Editing an antibody Fv against a DUF2158 domain-containing protein

The target is the DUF2158 domain-containing protein from Adhaeribacter rhizoryzae.

Target sequence: MLPCYYLPSSTALNFLLTNFYFKNMPKNFKTGDSVILKSGNKMMTVDYLTKTGLYNCRWYEGMALKEATFNPEDLLLKNRKHG

Starting Fv, numbered sequentially along each chain: VH: QVQLTESGPGLVAPSQSLSITCTVSGFSLKDYYMHWVRQPPGKGLEWLVVIDTEGDPLYNSALKSRLSISKDNSKSQVFLKMNSLQTDDTAMYYCARLTLNNYWGQGTTLTVSS VL: DIELTQSPATLSVTPGDSVSLSCRASQSVNIGLHWYQQKSHESPRLLIKYASELASGIPSRFSGSGSGTDFTLSINSVETEDFGMYFCQQSNKDPYTFGGGTKLEIK

Backbone model:
Amino acid sequence: MLPCYYLPSSTALNFLLTNFYFKNMPKNFKTGDSVILKSGNKMMTVDYLTKTGLYNCRWYEGMALKEATFNPEDLLLKNRKHG
Amino acid sequence: QVQLTESGPGLVAPSQSLSITCTVSGFSLKDYYMHWVRQPPGKGLEWLVVIDTEGDPLYNSALKSRLSISKDNSKSQVFLKMNSLQTDDTAMYYCARLTLNNYWGQGTTLTVSS
Amino acid sequence: DIELTQSPATLSVTPGDSVSLSCRASQSVNIGLHWYQQKSHESPRLLIKYASELASGIPSRFSGSGSGTDFTLSINSVETEDFGMYFCQQSNKDPYTFGGGTKLEIK
């Protein structure tokens, strides 16, 4: 069988479908992730998930440590720490 | 499209229990936090409870002794129970999905009266 | 629990007026303060999130400001469809709490 690598890419299709589903799935951030608000450019670090399903995030303004909670749909992941 | 629909008994006598159901469509209930909020006639909104994706609740502390929440992911239903009803529990009861997008049901009216 | 106090309780205005509604938190909520509109016989509608960000589809005559404990919702040139109830809600500390509301009514 000459074109065994002619797989109609069910792998490529699965990749596209997986990427499409990830864009539409609820977001799951991890402690230590670097995130921003979709509406802004402030880099924040994810601290923890609240019992109401928001993420507490921390950032610095000068020397002052700030924190607030954010709806996961308003956040974008910028960097994930491996540990 | 995302839809949330509350259903309940409408009229209940004092000291009885409320059971209301939120039926959802357009999303998988297992993936979202769900909230209940009530509104007495002509008054403001009072947050009651949230249930997380694992089924664990956080209750409004003032009402915790009278509230119980559960869900059935396979039926796409969230259940709210409130015991020992009094006339000041008369309100519109809303279910809502607030975590990722802001969706509210149309509400169901509860009247507690003899 | 964080108490949210809204003032005034009622605001009577003529269409075209500009107005400001106040929400004060009993302790800091940073920017985790949101505004809802509720018209008669309707469910609440999100207007402003994180103190100042317009929600999708909300007209630019609405704006929000503040952080910490003092917050303001402003409506520039009130239109007839704007009459109704306005609530603030905080999500910065569990549990969520709502203000008592401000009724915007026609004078």

All structures and effects on binding here are computed estimates, untested by experiment.

Q: Is heavy-chain Leu58→Asn + Thr99→Ser + light-chain Asn92→Arg likely to harm binding?

A: No, it is likely neutral, and the starting Fv remains the working design. Light-chain Arg92 forms a salt bridge with target Glu67 but gives up contact with Ala68 and a hydrogen bond to the Thr69 backbone. Heavy-chain Asn58 still meets target Lys51, while Ser99 leaves Gly53. Gains and losses may cancel.

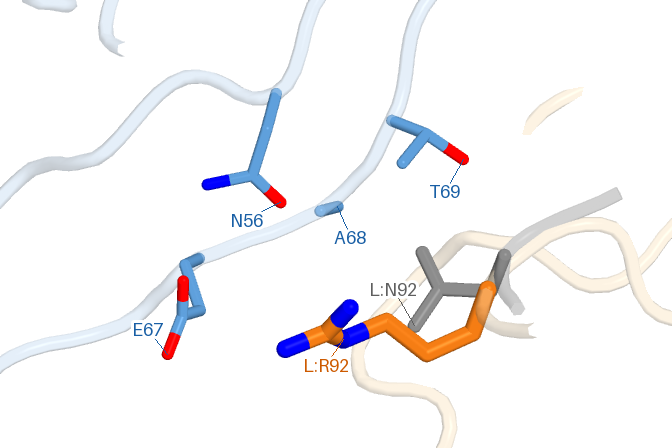
Light-chain Asn92→Arg near target Glu67, Ala68 and Thr69, with the old side chain gray, the new one orange and the target blue. Here and below, any dashes link polar atoms that lie close in one sampled model; the text goes by what most predictions agree on, which may be fewer bonds.

Q: Which way does predicted affinity move with heavy-chain Tyr33→Leu + Leu58→Glu + light-chain Ile31→Val?

A: Downward, so the variant is dropped. In CDR-H1, Leu33 reaches target Thr52 but not Gly53, where tyrosine covered both. Light-chain Asp94 also loses its hydrogen bonds to this target loop. A new salt bridge from heavy-chain Glu58 to target Lys51 apparently does not compensate.

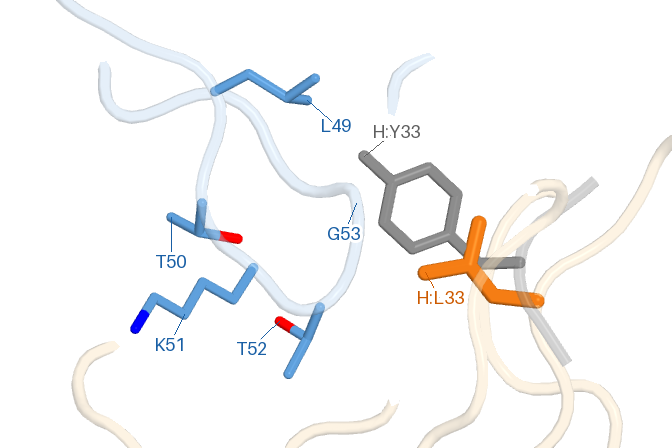
Heavy-chain Tyr33→Leu beside target Lys51, Thr52 and Gly53.

Q: Imagine the working design with heavy-chain Tyr33→Met + light-chain Asn30→Asp + Ser91→Phe. How would its modeled affinity compare?

A: Much lower, and the edits are discarded. No reliable bound structure emerges. Light-chain Ser91 sat close enough for its backbone to hydrogen-bond with target Thr69, so phenylalanine may crowd that spot, though either other edit could be responsible.

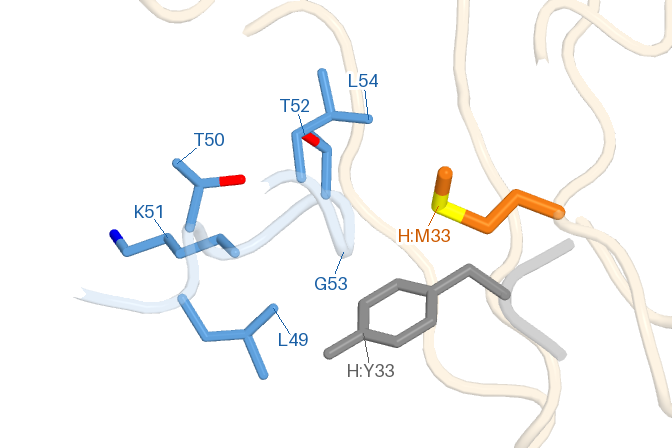
Heavy-chain Tyr33→Met near target Thr52 and Gly53.

Q: Is the Fv predicted to bind worse after heavy-chain Leu58→His + Leu100→Gly + light-chain Ser91→Thr?

A: No, far better, and this becomes the working design. In CDR-H3, Gly100 gives up leucine's contact with target Glu73 but keeps the backbone hydrogen bond to Asn71. Removing a greasy side chain beside an acid may help. Heavy-chain His58 still meets target Lys51, and light-chain Thr91 retains its backbone bond to Thr69. The contacts do not explain so large a gain.

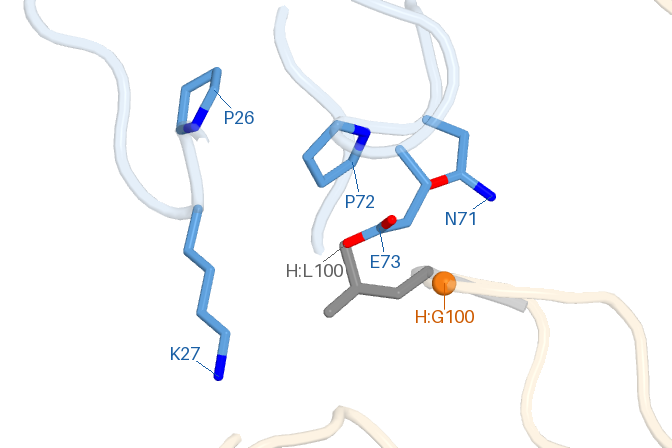
Heavy-chain Leu100→Gly beside target Asn71 and Glu73.

Q: If I introduce light-chain Asn30→Met + Lys49→Ser + Tyr96→Ser, does predicted binding go down?

A: Yes, steeply, and the working design stands. The complex cannot be modeled with confidence. Framework Lys49 formed a salt bridge with target Asp74, and Tyr96 hydrogen-bonded to target Thr52 while touching Leu54. Serine lacks the charge of one and the reach of the other, a plausible cause.

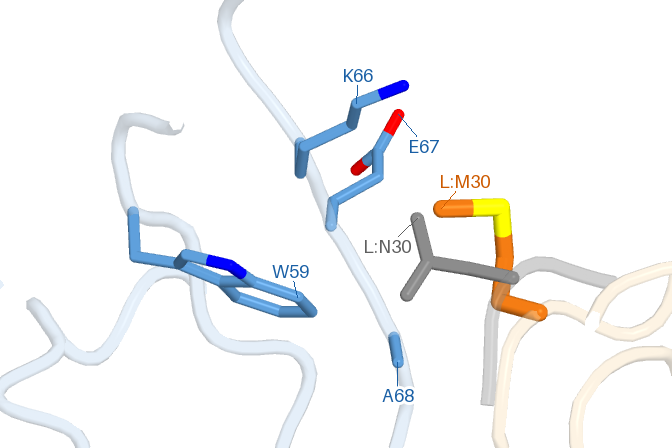
Light-chain Asn30→Met near target Trp59 and Ala68.

Q: What does heavy-chain Asn101→Pro + light-chain Glu53→Ile do to predicted affinity?

A: It raises it, and both edits are carried forward. In CDR-L2, Glu53 hydrogen-bonded to target Ser39 but sat near the like charge of Asp74. Isoleucine loses that bond, removes the likely repulsion and adds hydrophobic contact with target Leu37. Heavy-chain Pro101 rests against target Glu73, where asparagine no longer had a steady contact. Either edit may contribute.

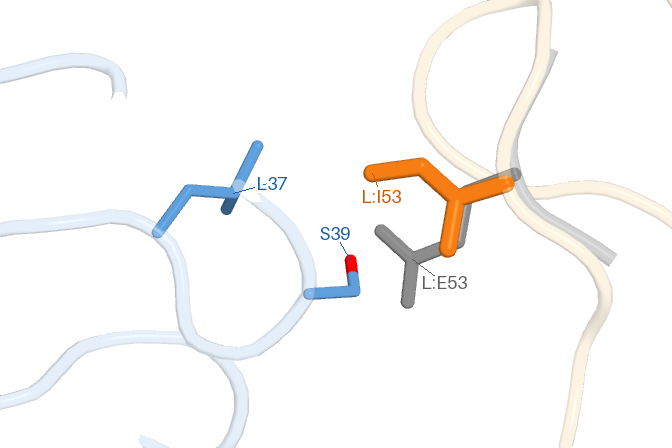
Light-chain Glu53→Ile beside target Leu37 and Ser39.

Q: Is heavy-chain His58→Asp + Gly100→Lys + light-chain Asn92→Trp likely to harm binding?

A: Yes, severely, so none is kept. The model finds no dependable binding mode. Lysine might seem suited to target Glu73 and Asp74, but a long side chain may not fit where glycine bonded to Asn71. Light-chain Trp92 also adds bulk near target Ala68.

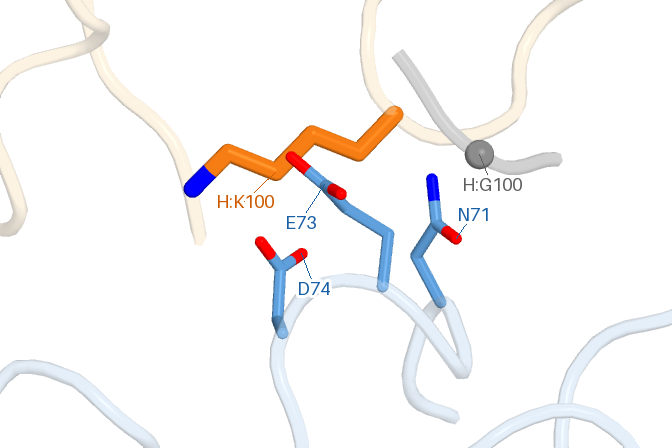
Heavy-chain Gly100→Lys, laid onto the earlier design's pose, near target Asn71, Glu73 and Asp74.

Q: Which way does predicted affinity move with heavy-chain Thr99→Gly + Pro101→Leu + light-chain Ile53→Gln?

A: Sharply downward, and the variant is set aside. Light-chain Gln53 hydrogen-bonds to target Ser39 but loses Leu37. Heavy-chain Gly99 leaves target Gly53, and Leu101 only grazes Glu73. Lost packing, and perhaps a floppier CDR-H3, seem to outweigh the new hydrogen bonds.

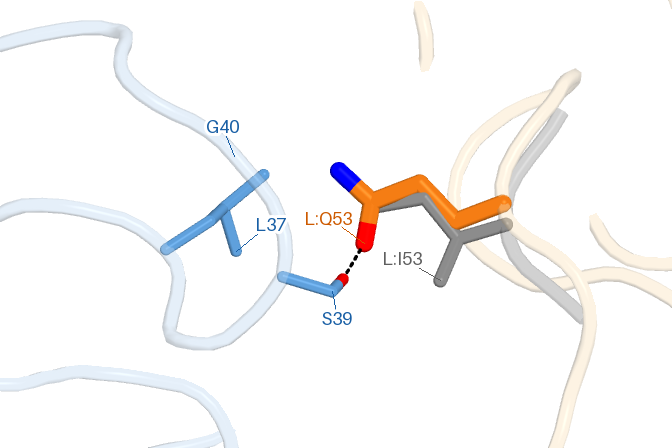
Light-chain Ile53→Gln beside target Leu37 and Ser39.

Q: Imagine the working design with light-chain Thr91→His + Asn92→Val. How would its modeled affinity compare?

A: Lower, so neither edit stays. In CDR-L3, His91 keeps threonine's contact with target Leu54 and adds backbone bonding with Thr69. Val92 still touches target Ala68, but its nonpolar side chain cannot make asparagine's hydrogen bond to the Thr69 backbone. That loss, or histidine's bulk, may be the cost.

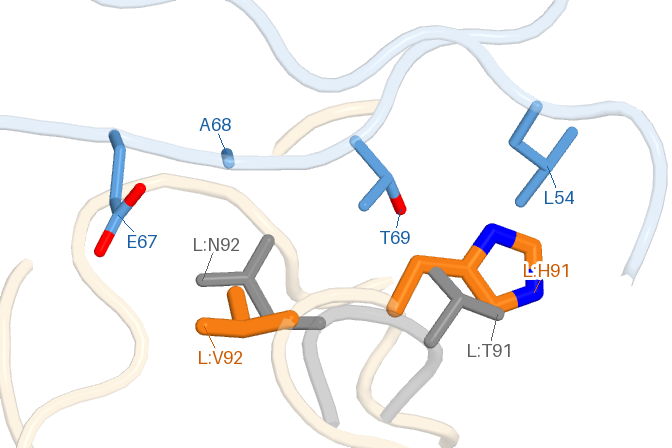
Light-chain Thr91→His + Asn92→Val near target Leu54, Ala68 and Thr69.

Q: Is the Fv predicted to bind worse after heavy-chain Asp31→Asn + Tyr33→Gln + light-chain Lys49→Arg?

A: Yes, far worse, and the working design is unchanged. Heavy-chain Gln33 trades packing against target Thr52 and Gly53 for a hydrogen bond to the Gly53 backbone, while position 31 has no steady contact either way. Light-chain Arg49 preserves the salt bridge to target Asp74, but Ile53 slips off Leu37. Lost packing is a plausible cause.

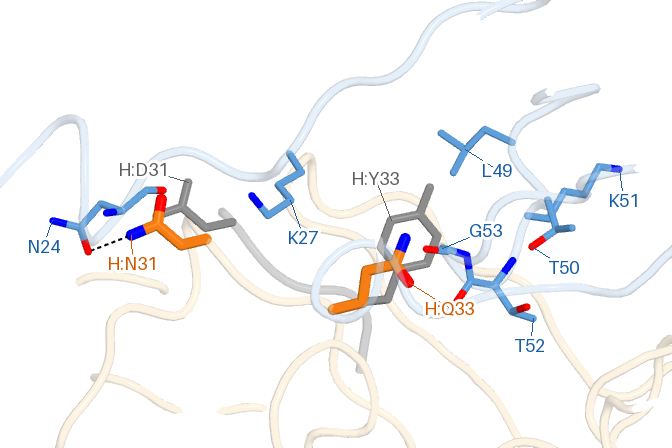
Heavy-chain Tyr33→Gln + Asp31→Asn with target Asn24, Thr52 and Gly53.

Q: If I introduce heavy-chain Tyr32→Ser + Tyr33→Pro + Gly100→Arg, does predicted binding go down?

A: Yes, it drops heavily, and the edits are abandoned. The bound arrangement is too uncertain to read. Proline removes the ring that covered target Thr52 and Gly53 and may distort CDR-H1, while arginine again puts a long side chain near target Asn71.

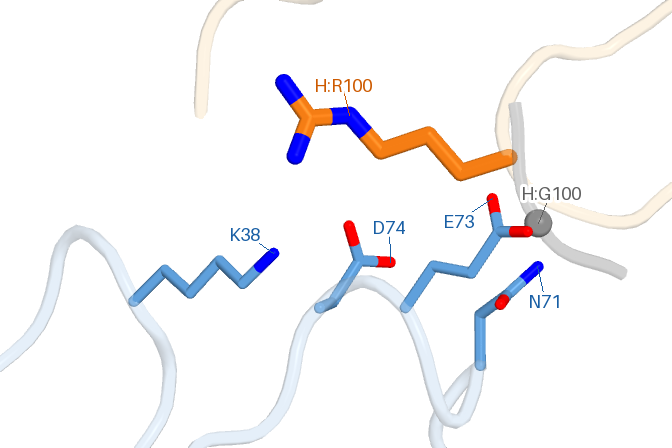
Heavy-chain Gly100→Arg near target Asn71, Glu73 and Asp74.

Q: What does light-chain Gly32→Asn + Asn92→Arg + Pro95→Glu do to predicted affinity?

A: It raises it, and all three join the working design. Where glycine made no steady contact, Asn32 in CDR-L1 lies against target Ala68 and Thr69 and hydrogen-bonds to both the backbone and side chain of Thr69. Arg92 leaves those residues and bonds to target Asn56, while position 95 still has no steady contact. Asn32 seems to take over the old role of Asn92, which could be why this combination gains when the earlier one containing Arg92 did not.

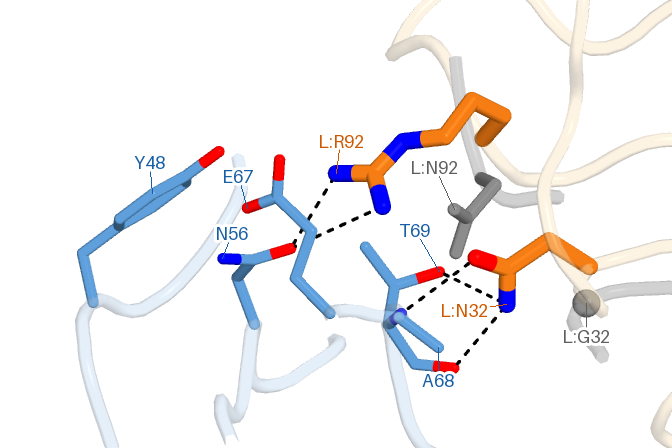
Light-chain Asn92→Arg + Gly32→Asn near target Asn56, Ala68 and Thr69.

Q: Is heavy-chain Tyr32→Ile + Tyr33→Val likely to harm binding?

A: No, it is likely neutral, and the tyrosines stay. Ile32 loses target Pro26, and Val33 only brushes Thr52, where tyrosine spanned Lys51 to Gly53. Heavy-chain Thr99 may compensate by bonding to the target's Thr52 backbone and touching Pro72. The ring at position 33 is therefore not indispensable in the model.

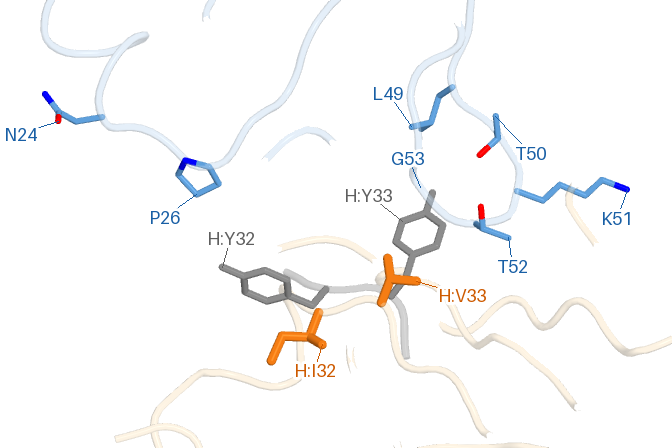
Heavy-chain Tyr33→Val + Tyr32→Ile near target Pro26, Thr52 and Gly53.

Q: Which way does predicted affinity move with heavy-chain His58→Gln + light-chain Asn32→Tyr + Tyr96→His?

A: Far downward, so nothing is adopted. No trustworthy complex is found. Light-chain Tyr32 may be too large for asparagine's place against target Thr69, and His96 may fall short of Thr52, but the edits cannot be separated.

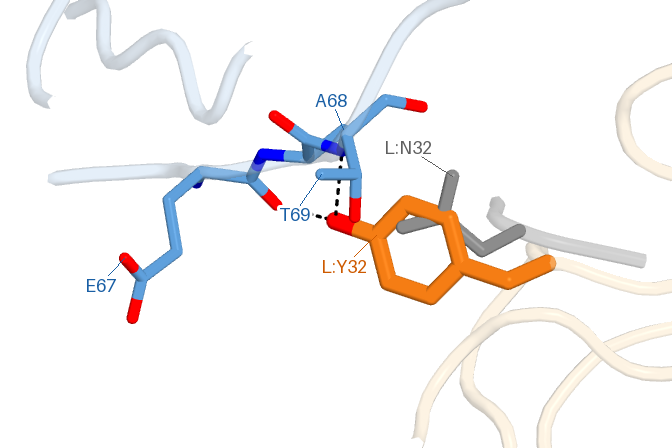
Light-chain Asn32→Tyr near target Ala68 and Thr69.

Q: Imagine the working design with heavy-chain Pro57→Ala + His58→Asn + light-chain Thr91→Ser. How would its modeled affinity compare?

A: Roughly unchanged, so the working design stays. Heavy-chain position 57 has no steady contact, and Asn58 still meets target Lys51. Light-chain Ser91 loses target Leu54 but keeps its backbone bond to Thr69. Tolerating these edits hints that heavy-chain Gly100 mattered in the earlier large gain, though it is never tested alone.

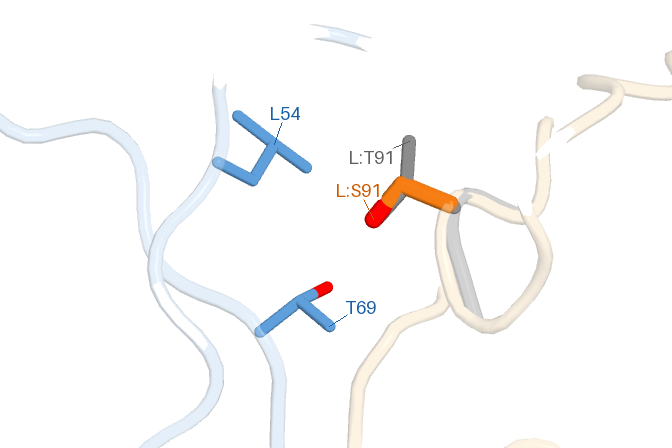
Light-chain Thr91→Ser beside target Leu54 and Thr69.

Q: Is the Fv predicted to bind worse after heavy-chain Asp31→Gly + Tyr33→Arg + Val50→Thr?

A: Yes, much worse, and the variant is dropped. Gly31 keeps only a faint contact with target Pro26. Arg33 still covers target Thr52 and Gly53 and bonds to the Lys51 backbone, and Thr50 still touches Thr52. These modest changes leave the drop unexplained, though a positive charge near target Lys51 may be unfavorable.

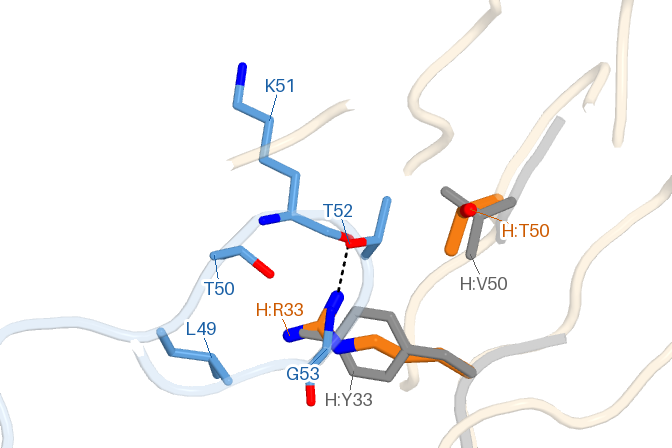
Heavy-chain Tyr33→Arg + Val50→Thr beside target Lys51, Thr52 and Gly53.

The best design overall carries heavy-chain Leu58→His + Leu100→Gly + Asn101→Pro and light-chain Gly32→Asn + Glu53→Ile + Ser91→Thr + Asn92→Arg + Pro95→Glu. It is predicted to bind far better than the start, with a confidently modeled interface.

Final Fv: VH: QVQLTESGPGLVAPSQSLSITCTVSGFSLKDYYMHWVRQPPGKGLEWLVVIDTEGDPHYNSALKSRLSISKDNSKSQVFLKMNSLQTDDTAMYYCARLTGPNYWGQGTTLTVSS VL: DIELTQSPATLSVTPGDSVSLSCRASQSVNINLHWYQQKSHESPRLLIKYASILASGIPSRFSGSGSGTDFTLSINSVETEDFGMYFCQQTRKDEYTFGGGTKLEIK

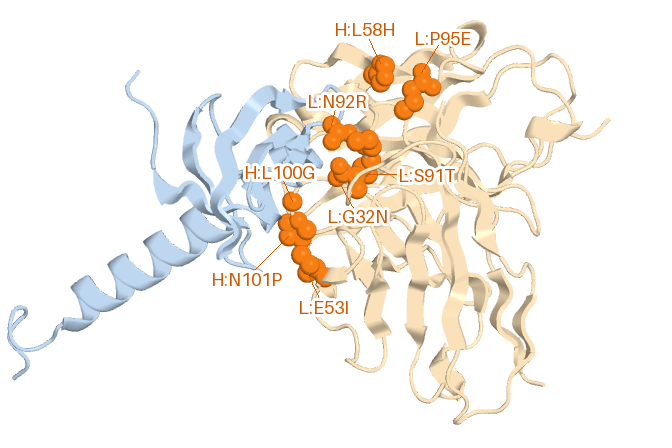
The whole final complex, with the target pale blue, the binder pale orange and side chains that differ from the start as orange spheres.

So what does this target want? Along its strand at Ala68 and Thr69, the predictions favor compact polar partners: light-chain Asn32, and threonine or serine at 91. At target Asn71 and Glu73, they favor backbone hydrogen bonds from CDR-H3, with Gly100 and Pro101. Target Asp74 pairs with light-chain Lys49 and Tyr50, while nearby Leu37 suits a hydrophobic Ile53. The target's Lys51 to Gly53 loop is held by heavy-chain Tyr33, Val50, Thr99 and histidine or asparagine at 58, together with light-chain Tyr96.

The predictions argue against an acid near target Asp74, long basic residues at heavy-chain 100, rings at light-chain 32, 91 or 92, and shortening light-chain Tyr96. Replacing heavy-chain Tyr33 is risky, as only the valine variant holds level. Because every variant combines edits, these preferences are inferences, and a new salt bridge or hydrogen bond does not guarantee a predicted gain.